Engineer: The target is the toxin CcdB from Alphaproteobacteria: MAKGDVYRLPDGGLAIDVQSDVIDGFGTRLVIPLVGPGAINRPLPRLMPLLTVSLYDGSSEQLVLATPLMAAVPVKPLGRPVAALDQEHWGISAAIDMLLTGC

The starting design is an 89-residue minibinder: HSGYPSEIQFEAEKVGDYYVVPMLARMFGQVTVAILVVEDDDLVAFVIANAESPREALEKLASKIREEISDEDIKEAAEAALKLIEENL

Co-folded model of the target and the binder:
Amino acid sequence: MAKGDVYRLPDGGLAIDVQSDVIDGFGTRLVIPLVGPGAINRPLPRLMPLLTVSLYDGSSEQLVLATPLMAAVPVKPLGRPVAALDQEHWGISAAIDMLLTGC
Amino acid sequence: HSGYPSEIQFEAEKVGDYYVVPMLARMFGQVTVAILVVEDDDLVAFVIANAESPREALEKLASKIREEISDEDIKEAAEAALKLIEENL
Repeated sequence: MAKGDVYRLPDGGLAIDVQSDVIDGFGTRLVIPLVGPGAINRPLPRLMPLLTVSLYDGSSEQLVLATPLMAAVPVKPLGRPVAALDQEHWGISAAIDMLLTGC
Repeated sequence: HSGYPSEIQFEAEKVGDYYVVPMLARMFGQVTVAILVVEDDDLVAFVIANAESPREALEKLASKIREEISDEDIKEAAEAALKLIEENL
């Protein structure tokens, strides 16, 4: 498992691993849920950016990074990743920085 | 369509000079609820709670609003957002 990997949770939703690859072995990973965009009006688009998620099965989705709902989850029930978001790193990092600093 | 939605209801509402952003997600049997209060593109309050049910999570969130938000106008905006979550469960 690696930072940027996307998993389908047992509850059916998607989440992205945002934990550094060098910080490992705790039995948990820090993840952020990916959710449907919902309403047209999206305040704080830098905090909660809209991402293009290309799943390994060939499908593609537009999902919002729900940065404020970041959580540590157990590693063992995470199956194999269903996507990897290498191309969104700057947007994801900026969203986490905004959550942590308010800027 | 069984149980709680796994998606966040990403709805914003204007309360006075604030936008309030209620959020809910379910992960590994935990329900996480959060409220952001935004003024002029600045995050001026953020409260979050989790529990095994939405009702428990909302009760914890209500307590956090009382305990963590000191400005009365911001607290009132957060309480309006809490009501939005309750009305949509």

Analyst: All structures and binding outcomes here are computed predictions, with no measurements behind them.

Engineer: Does the binder edit P5→F weaken or strengthen predicted binding?

Analyst: Neither; it is predicted to hold steady, so the starting design remains the reference, our best so far. The binder's loop residue P5 has no consistent target contact, and the variant's placement is too uncertain to show whether phenylalanine finds one.

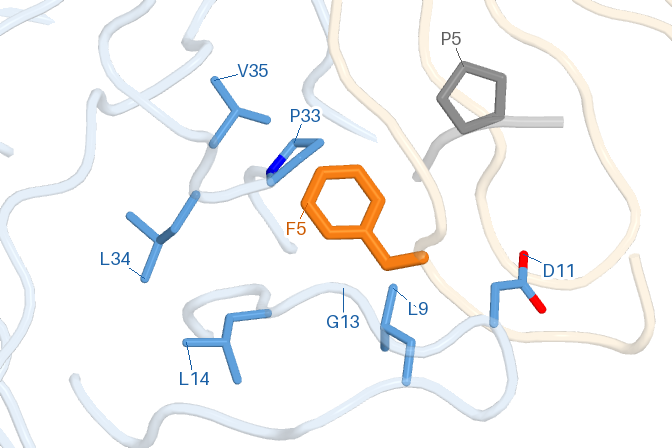
P5→F laid onto the earlier design's pose near target D11, P33 and V35, with the old side chain gray, the new one orange and target residues blue. Here and below, any dashes link polar atoms that lie close in one sampled model; the description keeps to bonds found in a majority of the models.

Engineer: Does R26→Q/L36→I/V38→Q outperform the reference?

Analyst: No, it is predicted to underperform. Binder R26 only grazes target D11, but strand residues L36 and V38 rest against target M48 and L44. Branching one differently and making the other polar may spoil that greasy fit, though the variant cannot be placed reliably.

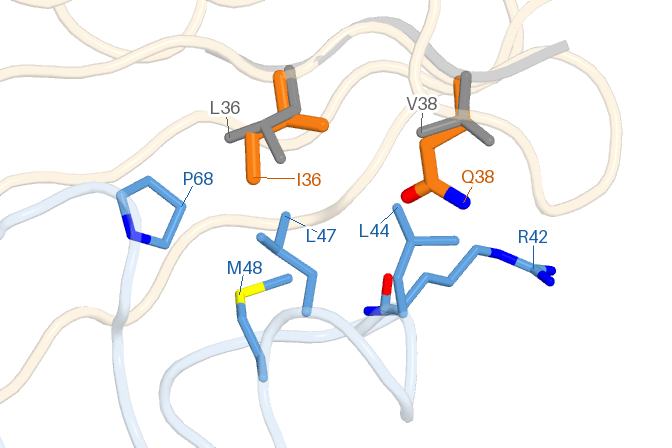
L36→I and V38→Q near target L44, M48 and P68.

Engineer: Does A25→Q/R26→A/D41→S/F46→L improve binding, or is it a liability?

Analyst: It's a predicted liability. Binder A25, R26 and D41 make only glancing contacts, while F46 lies against target P68. Aromatic rings pair well with proline, so leucine may be a poorer partner, but without a dependable pose no single edit can be blamed.

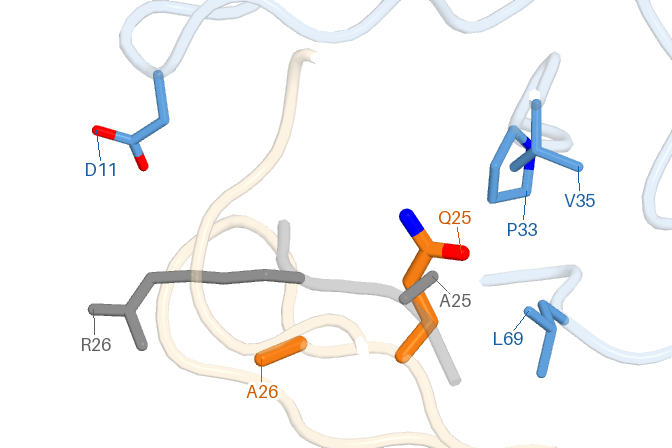
A25→Q and R26→A near target D11, P33 and L69.

Engineer: Does F10→E weaken or strengthen binding?

Analyst: It weakens it in the prediction. The binder's loop residue F10 has no lasting target contact and the variant's position is unresolved, so contacts don't explain this loss.

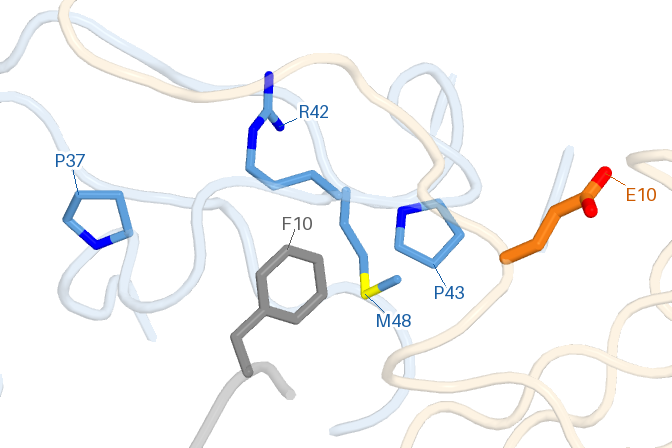
F10→E laid onto the earlier design's pose near target P37, R42 and P43.

Engineer: Does the I48→Y variant bind better than the reference?

Analyst: No, they are predicted to perform alike, and the reference stays. Binder I48, on the same strand as F46, just brushes target P68 and L69. The larger ring brings no evident benefit, and where it sits is uncertain.

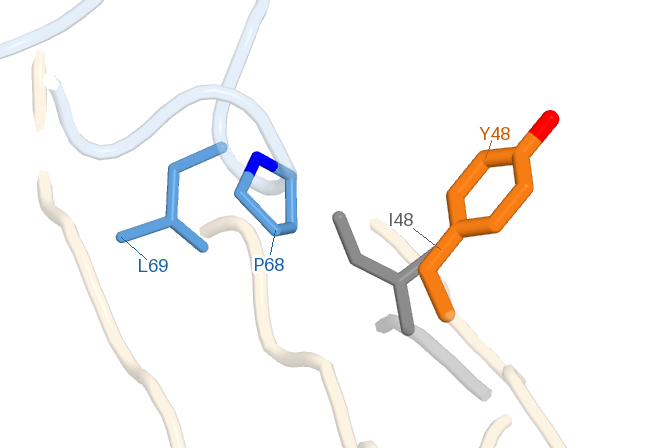
I48→Y beside target P68 and L69.

Engineer: Is A25→S/A34→V/F46→Y an improvement or a liability?

Analyst: It improves predicted binding and becomes the reference. Binder Y46 keeps the ring against target P68, adds a hydrogen bond to that residue's backbone and reaches target L99. Where the alanines made scant contact, binder S25 now meets target L69, and V34 meets P68 and L69. Binder M27 also gains target V31 and V73. A snugger fit and the new hydroxyl bond plausibly both help, but this step cannot separate them.

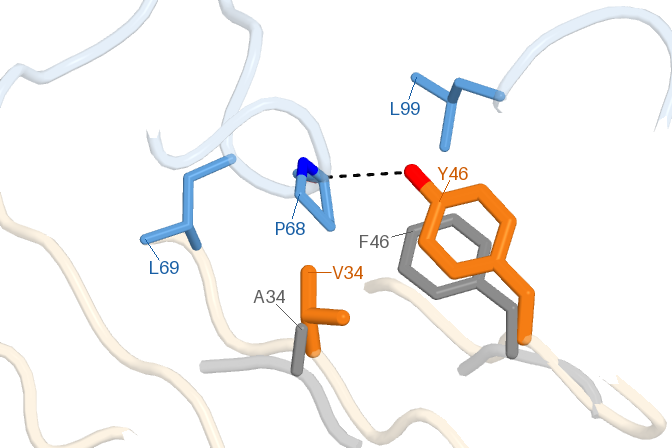
F46→Y and A34→V with target P68, L69 and L99.

Engineer: Does E11→F/M23→T/V38→Q/Y46→M weaken or strengthen binding?

Analyst: It weakens predicted binding greatly, leaving no trustworthy pose. Binder E11 only skims target A39, but M23 spans target M48, A66, P68 and L69, and V38 covers target P43 and L44. Short threonine and polar glutamine probably cover these nonpolar surfaces poorly, while methionine lacks the hydroxyl that binder Y46 offers target P68.

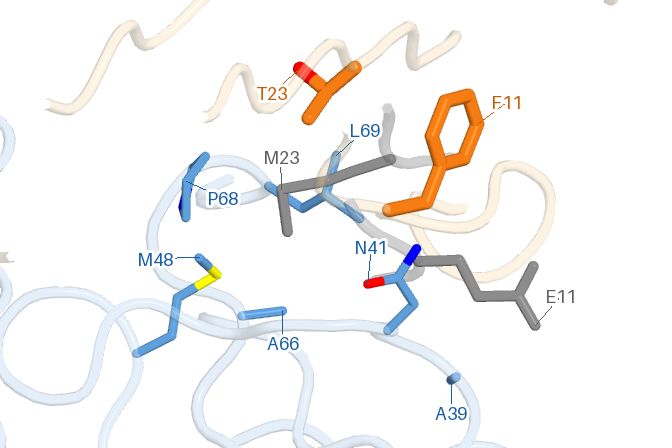
M23→T and E11→F near target A39, M48, P68 and L69.

Engineer: Does P5→Y/A12→N/T32→V outperform the reference?

Analyst: No, it is expected to underperform. In the reference, binder P5 has no regular partner, loop residue A12 touches target P43, and strand residue T32 touches target L69. Asparagine may suit the proline less well than alanine does, but the variant's placement is too doubtful to tell.

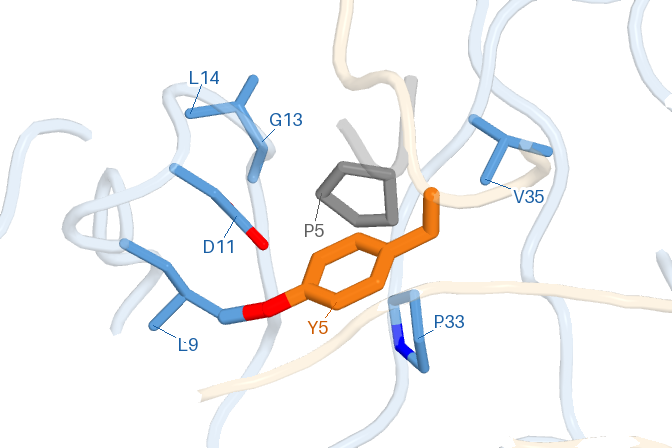
P5→Y near target D11, P33 and V35.

Engineer: Does A12→V/F28→Y/V38→I/Y46→I help binding, or is it a liability?

Analyst: It's a liability in the model. Binder I46 loses the hydrogen bond and contact with target P68, and hardly reaches L99. In the binder's loop, Y28 keeps target V73, P74 and P77 but gives up L9, P10 and L78. Binder V12 trades target P43 for N41, while I38 keeps valine's partners. The losses at binder positions 46 and 28 are the likeliest causes.

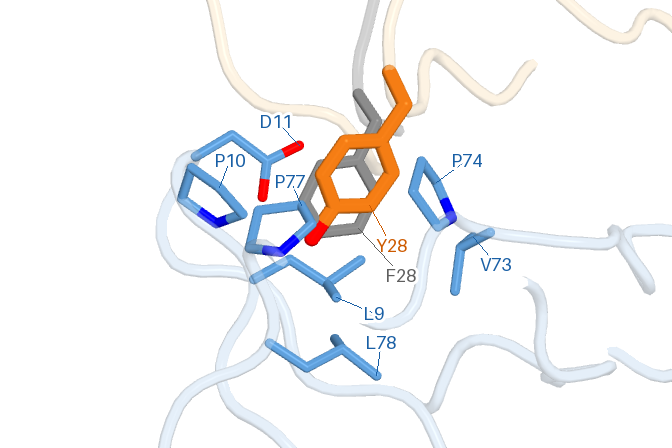
F28→Y among target L9, P10, V73, P74, P77 and L78.

Engineer: Does G3→K/T32→W/Y46→W weaken or strengthen binding?

Analyst: It is predicted to weaken it, and the variant has no reliable placement. Binder G3 is only marginally in touch with target D11. The bulky tryptophans may crowd target L69 and P68, where binder T32 and Y46 sit, and tryptophan cannot reproduce tyrosine's hydroxyl.

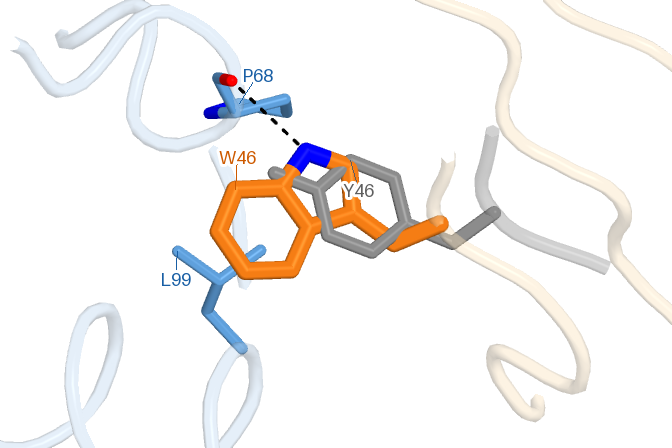
Y46→W near target P68 and L99.

Engineer: Does I48→Q outperform the reference?

Analyst: Yes, by a wide predicted margin, and it becomes the reference. Binder I48 merely grazes target P68, whereas Q48 hydrogen-bonds to the backbone of target P68 and M70. This edit comes alone, so it earns the credit. The target's loop apparently offers backbone groups that a flexible amide can satisfy and isoleucine cannot. Tyrosine's earlier lack of effect suggests that geometry matters as well as polarity.

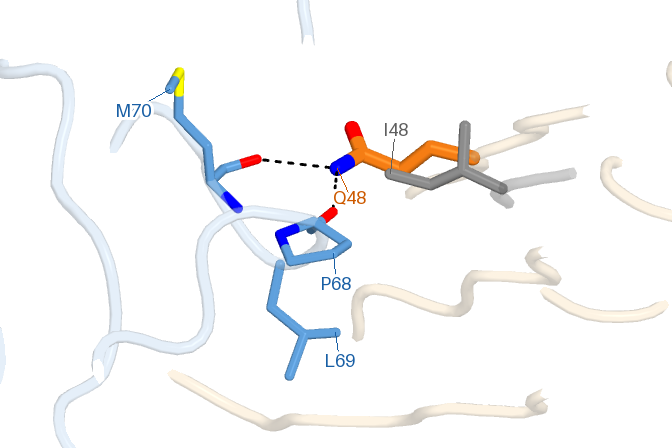
I48→Q beside target P68, L69 and M70.

Engineer: Is Q9→M/F28→Y/L36→I an improvement or a liability?

Analyst: A predicted liability. Binder Q9, on the first strand, lies against target A39 and I40, while methionine makes only faint contacts elsewhere. Binder Y28 again loses target L78, perhaps because a hydroxyl suits that nonpolar patch poorly. Binder I36 keeps target P68, and binder E11 gains target I40, evidently without compensating.

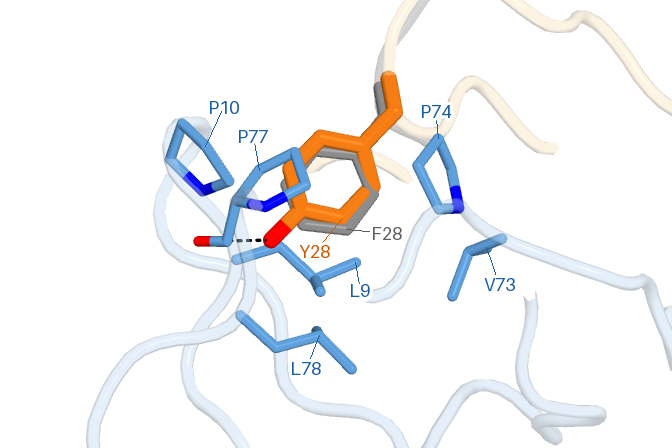
F28→Y among target L9, P10, V73 and L78.

Engineer: Does Y46→G weaken or strengthen binding?

Analyst: It weakens modelled binding. Glycine gives up the hydrogen bond to target P68 and the contacts with P68 and L99. Binder Q48 also loses its bond to target M70, and binder V21 leaves target P43. New contacts with target D11, N41 and R42 don't make up for this. The lone edit shows that Y46 matters, possibly in part by supporting Q48.

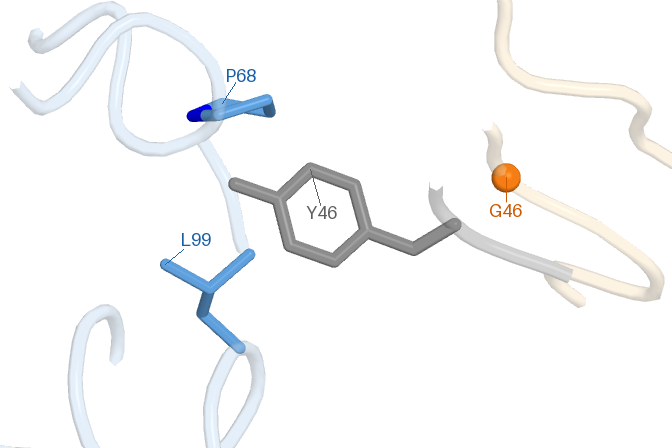
Y46→G near target P68 and L99.

Engineer: Does P5→F outperform the present reference?

Analyst: No, this time it is predicted to underperform. Proline and phenylalanine both only brush target D11, and binder E7 loses its contact with target V35. The ring seems to find no seat in this setting and may disturb its neighbor.

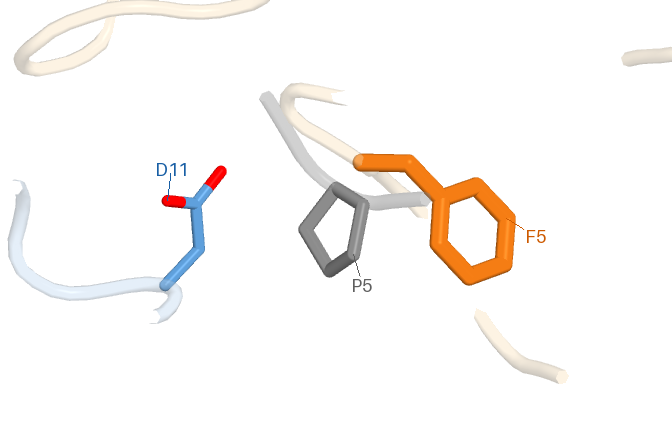
P5→F near target D11.

Engineer: Does E7→F/S25→M/L36→F improve binding, or is it a liability?

Analyst: It's a severe predicted liability. Binder E7, S25 and L36, all on strands, already meet target V35, L69 and P68, respectively. Enlarging all three may overfill the interface, though no credible pose emerges to confirm that.

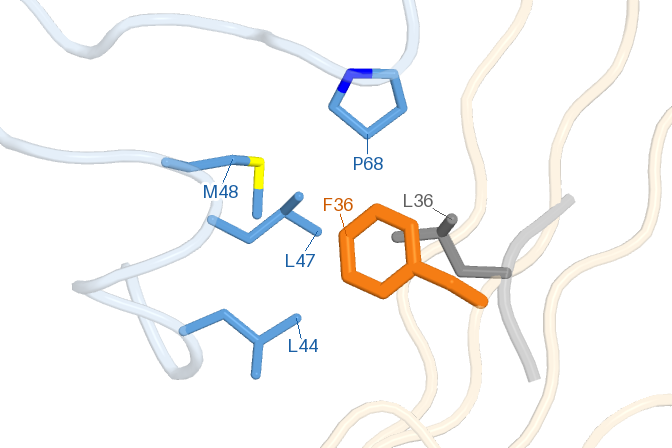
L36→F near target L44, M48 and P68.

Engineer: Does V21→I weaken or strengthen binding?

Analyst: Neither; predicted binding is steady and the reference stands. At this strand position in the binder, both side chains rest on target P43, and the extra carbon finds no new partner.

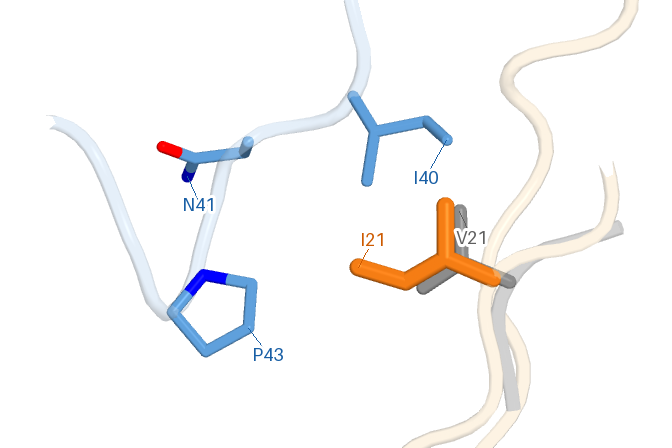
V21→I near target I40, N41 and P43.

Engineer: Does E11→L/L24→F/Y46→W beat the reference?

Analyst: No, it falls far short in the prediction. Binder positions 11 and 24 remain peripheral, near target N41 and L69. Binder W46 keeps target L99 but loses P68 and the hydrogen bond, the likeliest cause. Binder E7 and V21 also lose their partners, and a new salt bridge from binder D41 to target R42 doesn't rescue the design.

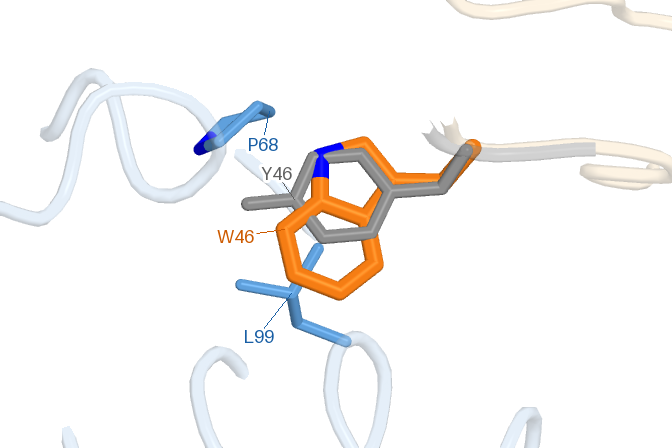
Y46→W near target P68 and L99.

Engineer: Is Q9→K/V38→I/Y46→E an improvement or a liability?

Analyst: A large liability, as predicted by the model. Binder E46 loses target P68 and scarcely meets L99; a carboxylate offers no ring and cannot donate a hydrogen bond to a backbone carbonyl. Binder K9 loses target I40 and only skims A39, and binder S6 loses its hydrogen bond to target D11. Binder I38 adds target P43 to L44, which appears too little to offset these losses.

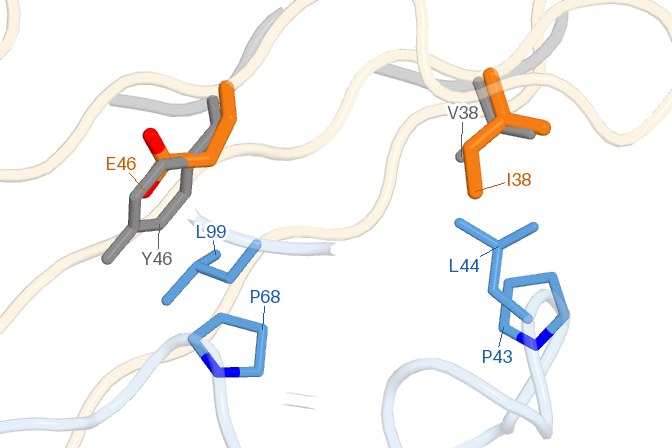
Y46→E and V38→I with target P43, L44, P68 and L99.

Engineer: Does P5→F/E7→V/Y19→E/F28→L weaken or strengthen binding?

Analyst: It strengthens predicted binding and becomes the reference. Binder F5 now lies against target D11, G13, P33 and V35, with a backbone-to-backbone hydrogen bond to D11. Binder V7 adds target P33 and L69 to V35. Binder E19 forms a salt bridge with target R42, where tyrosine had no steady partner. Binder L28 gives up target P74, P77 and L78 but keeps L9, P10 and V73, and its backbone bonds to D11.

Binder Q9 also gains hydrogen bonds to the backbone of target N41 and R42, while binder S6, V21 and L43 lose earlier contacts. Since P5→F never helps alone, the smaller V7 or L28 may give its ring room, but no edit can be credited individually.

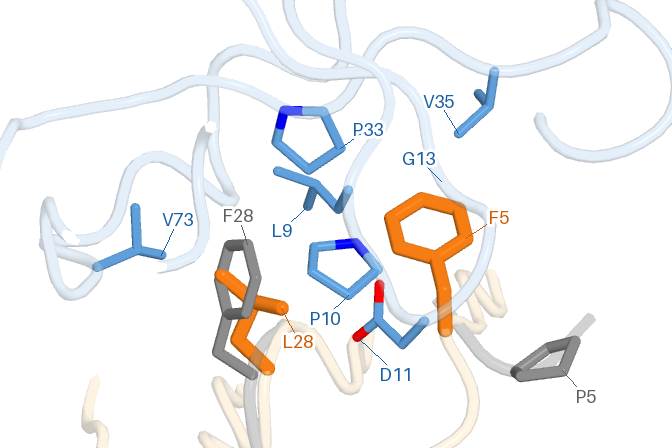
F28→L and P5→F with target L9, P10, D11, P33, V35 and V73.

Engineer: Which design is best overall?

Analyst: That last one, with a confidently modelled interface and far better predicted binding than the start. It carries P5→F/E7→V/Y19→E/A25→S/F28→L/A34→V/F46→Y/I48→Q: HSGYFSVIQFEAEKVGDYEVVPMLSRMLGQVTVVILVVEDDDLVAYVQANAESPREALEKLASKIREEISDEDIKEAAEAALKLIEENL

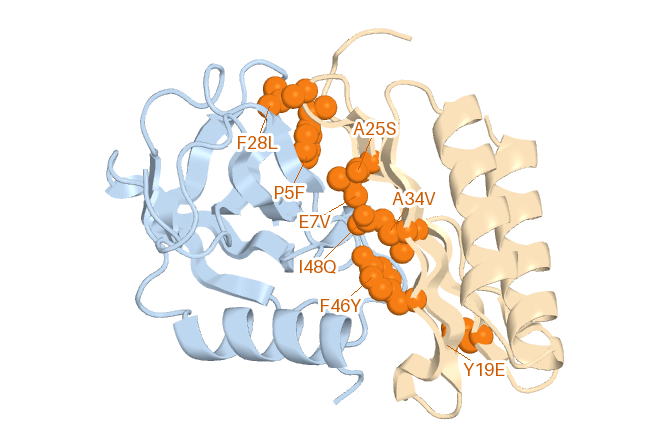
The whole final complex, with the target pale blue, the binder pale orange and side chains that differ from the start as orange spheres.

Engineer: What does this target want from a binder?

Analyst: Most clearly, the predictions favor hydrogen bonds to the backbone of the target's P68–M70 loop, from tyrosine at binder position 46 and glutamine at 48. Single edits support both residues. Around them, binder M23, V34 and L36 supply moderately sized nonpolar side chains against target P68, while small S25 and T32 meet L69.

They also favor nonpolar cover for target L9, P33, V35 and V73, shared among binder F5, V7, M27 and L28, with backbone bonds to target D11. Near target N41 and R42, the favored partners are polar: the amide of binder Q9, and the acids E19 and D41 paired with the arginine. Support for these features comes from modelled contacts and combined edits, so it is less direct.

The predictions argue against replacing binder Y46, even with tryptophan, against glutamate at 10, and against adding F5 without its accompanying edits. More tentatively, since these appear only in combinations, they disfavor tyrosine at binder position 28, glutamine at 38 beside target L44, methionine or lysine at 9, and bulky side chains at 25, 32 and 36.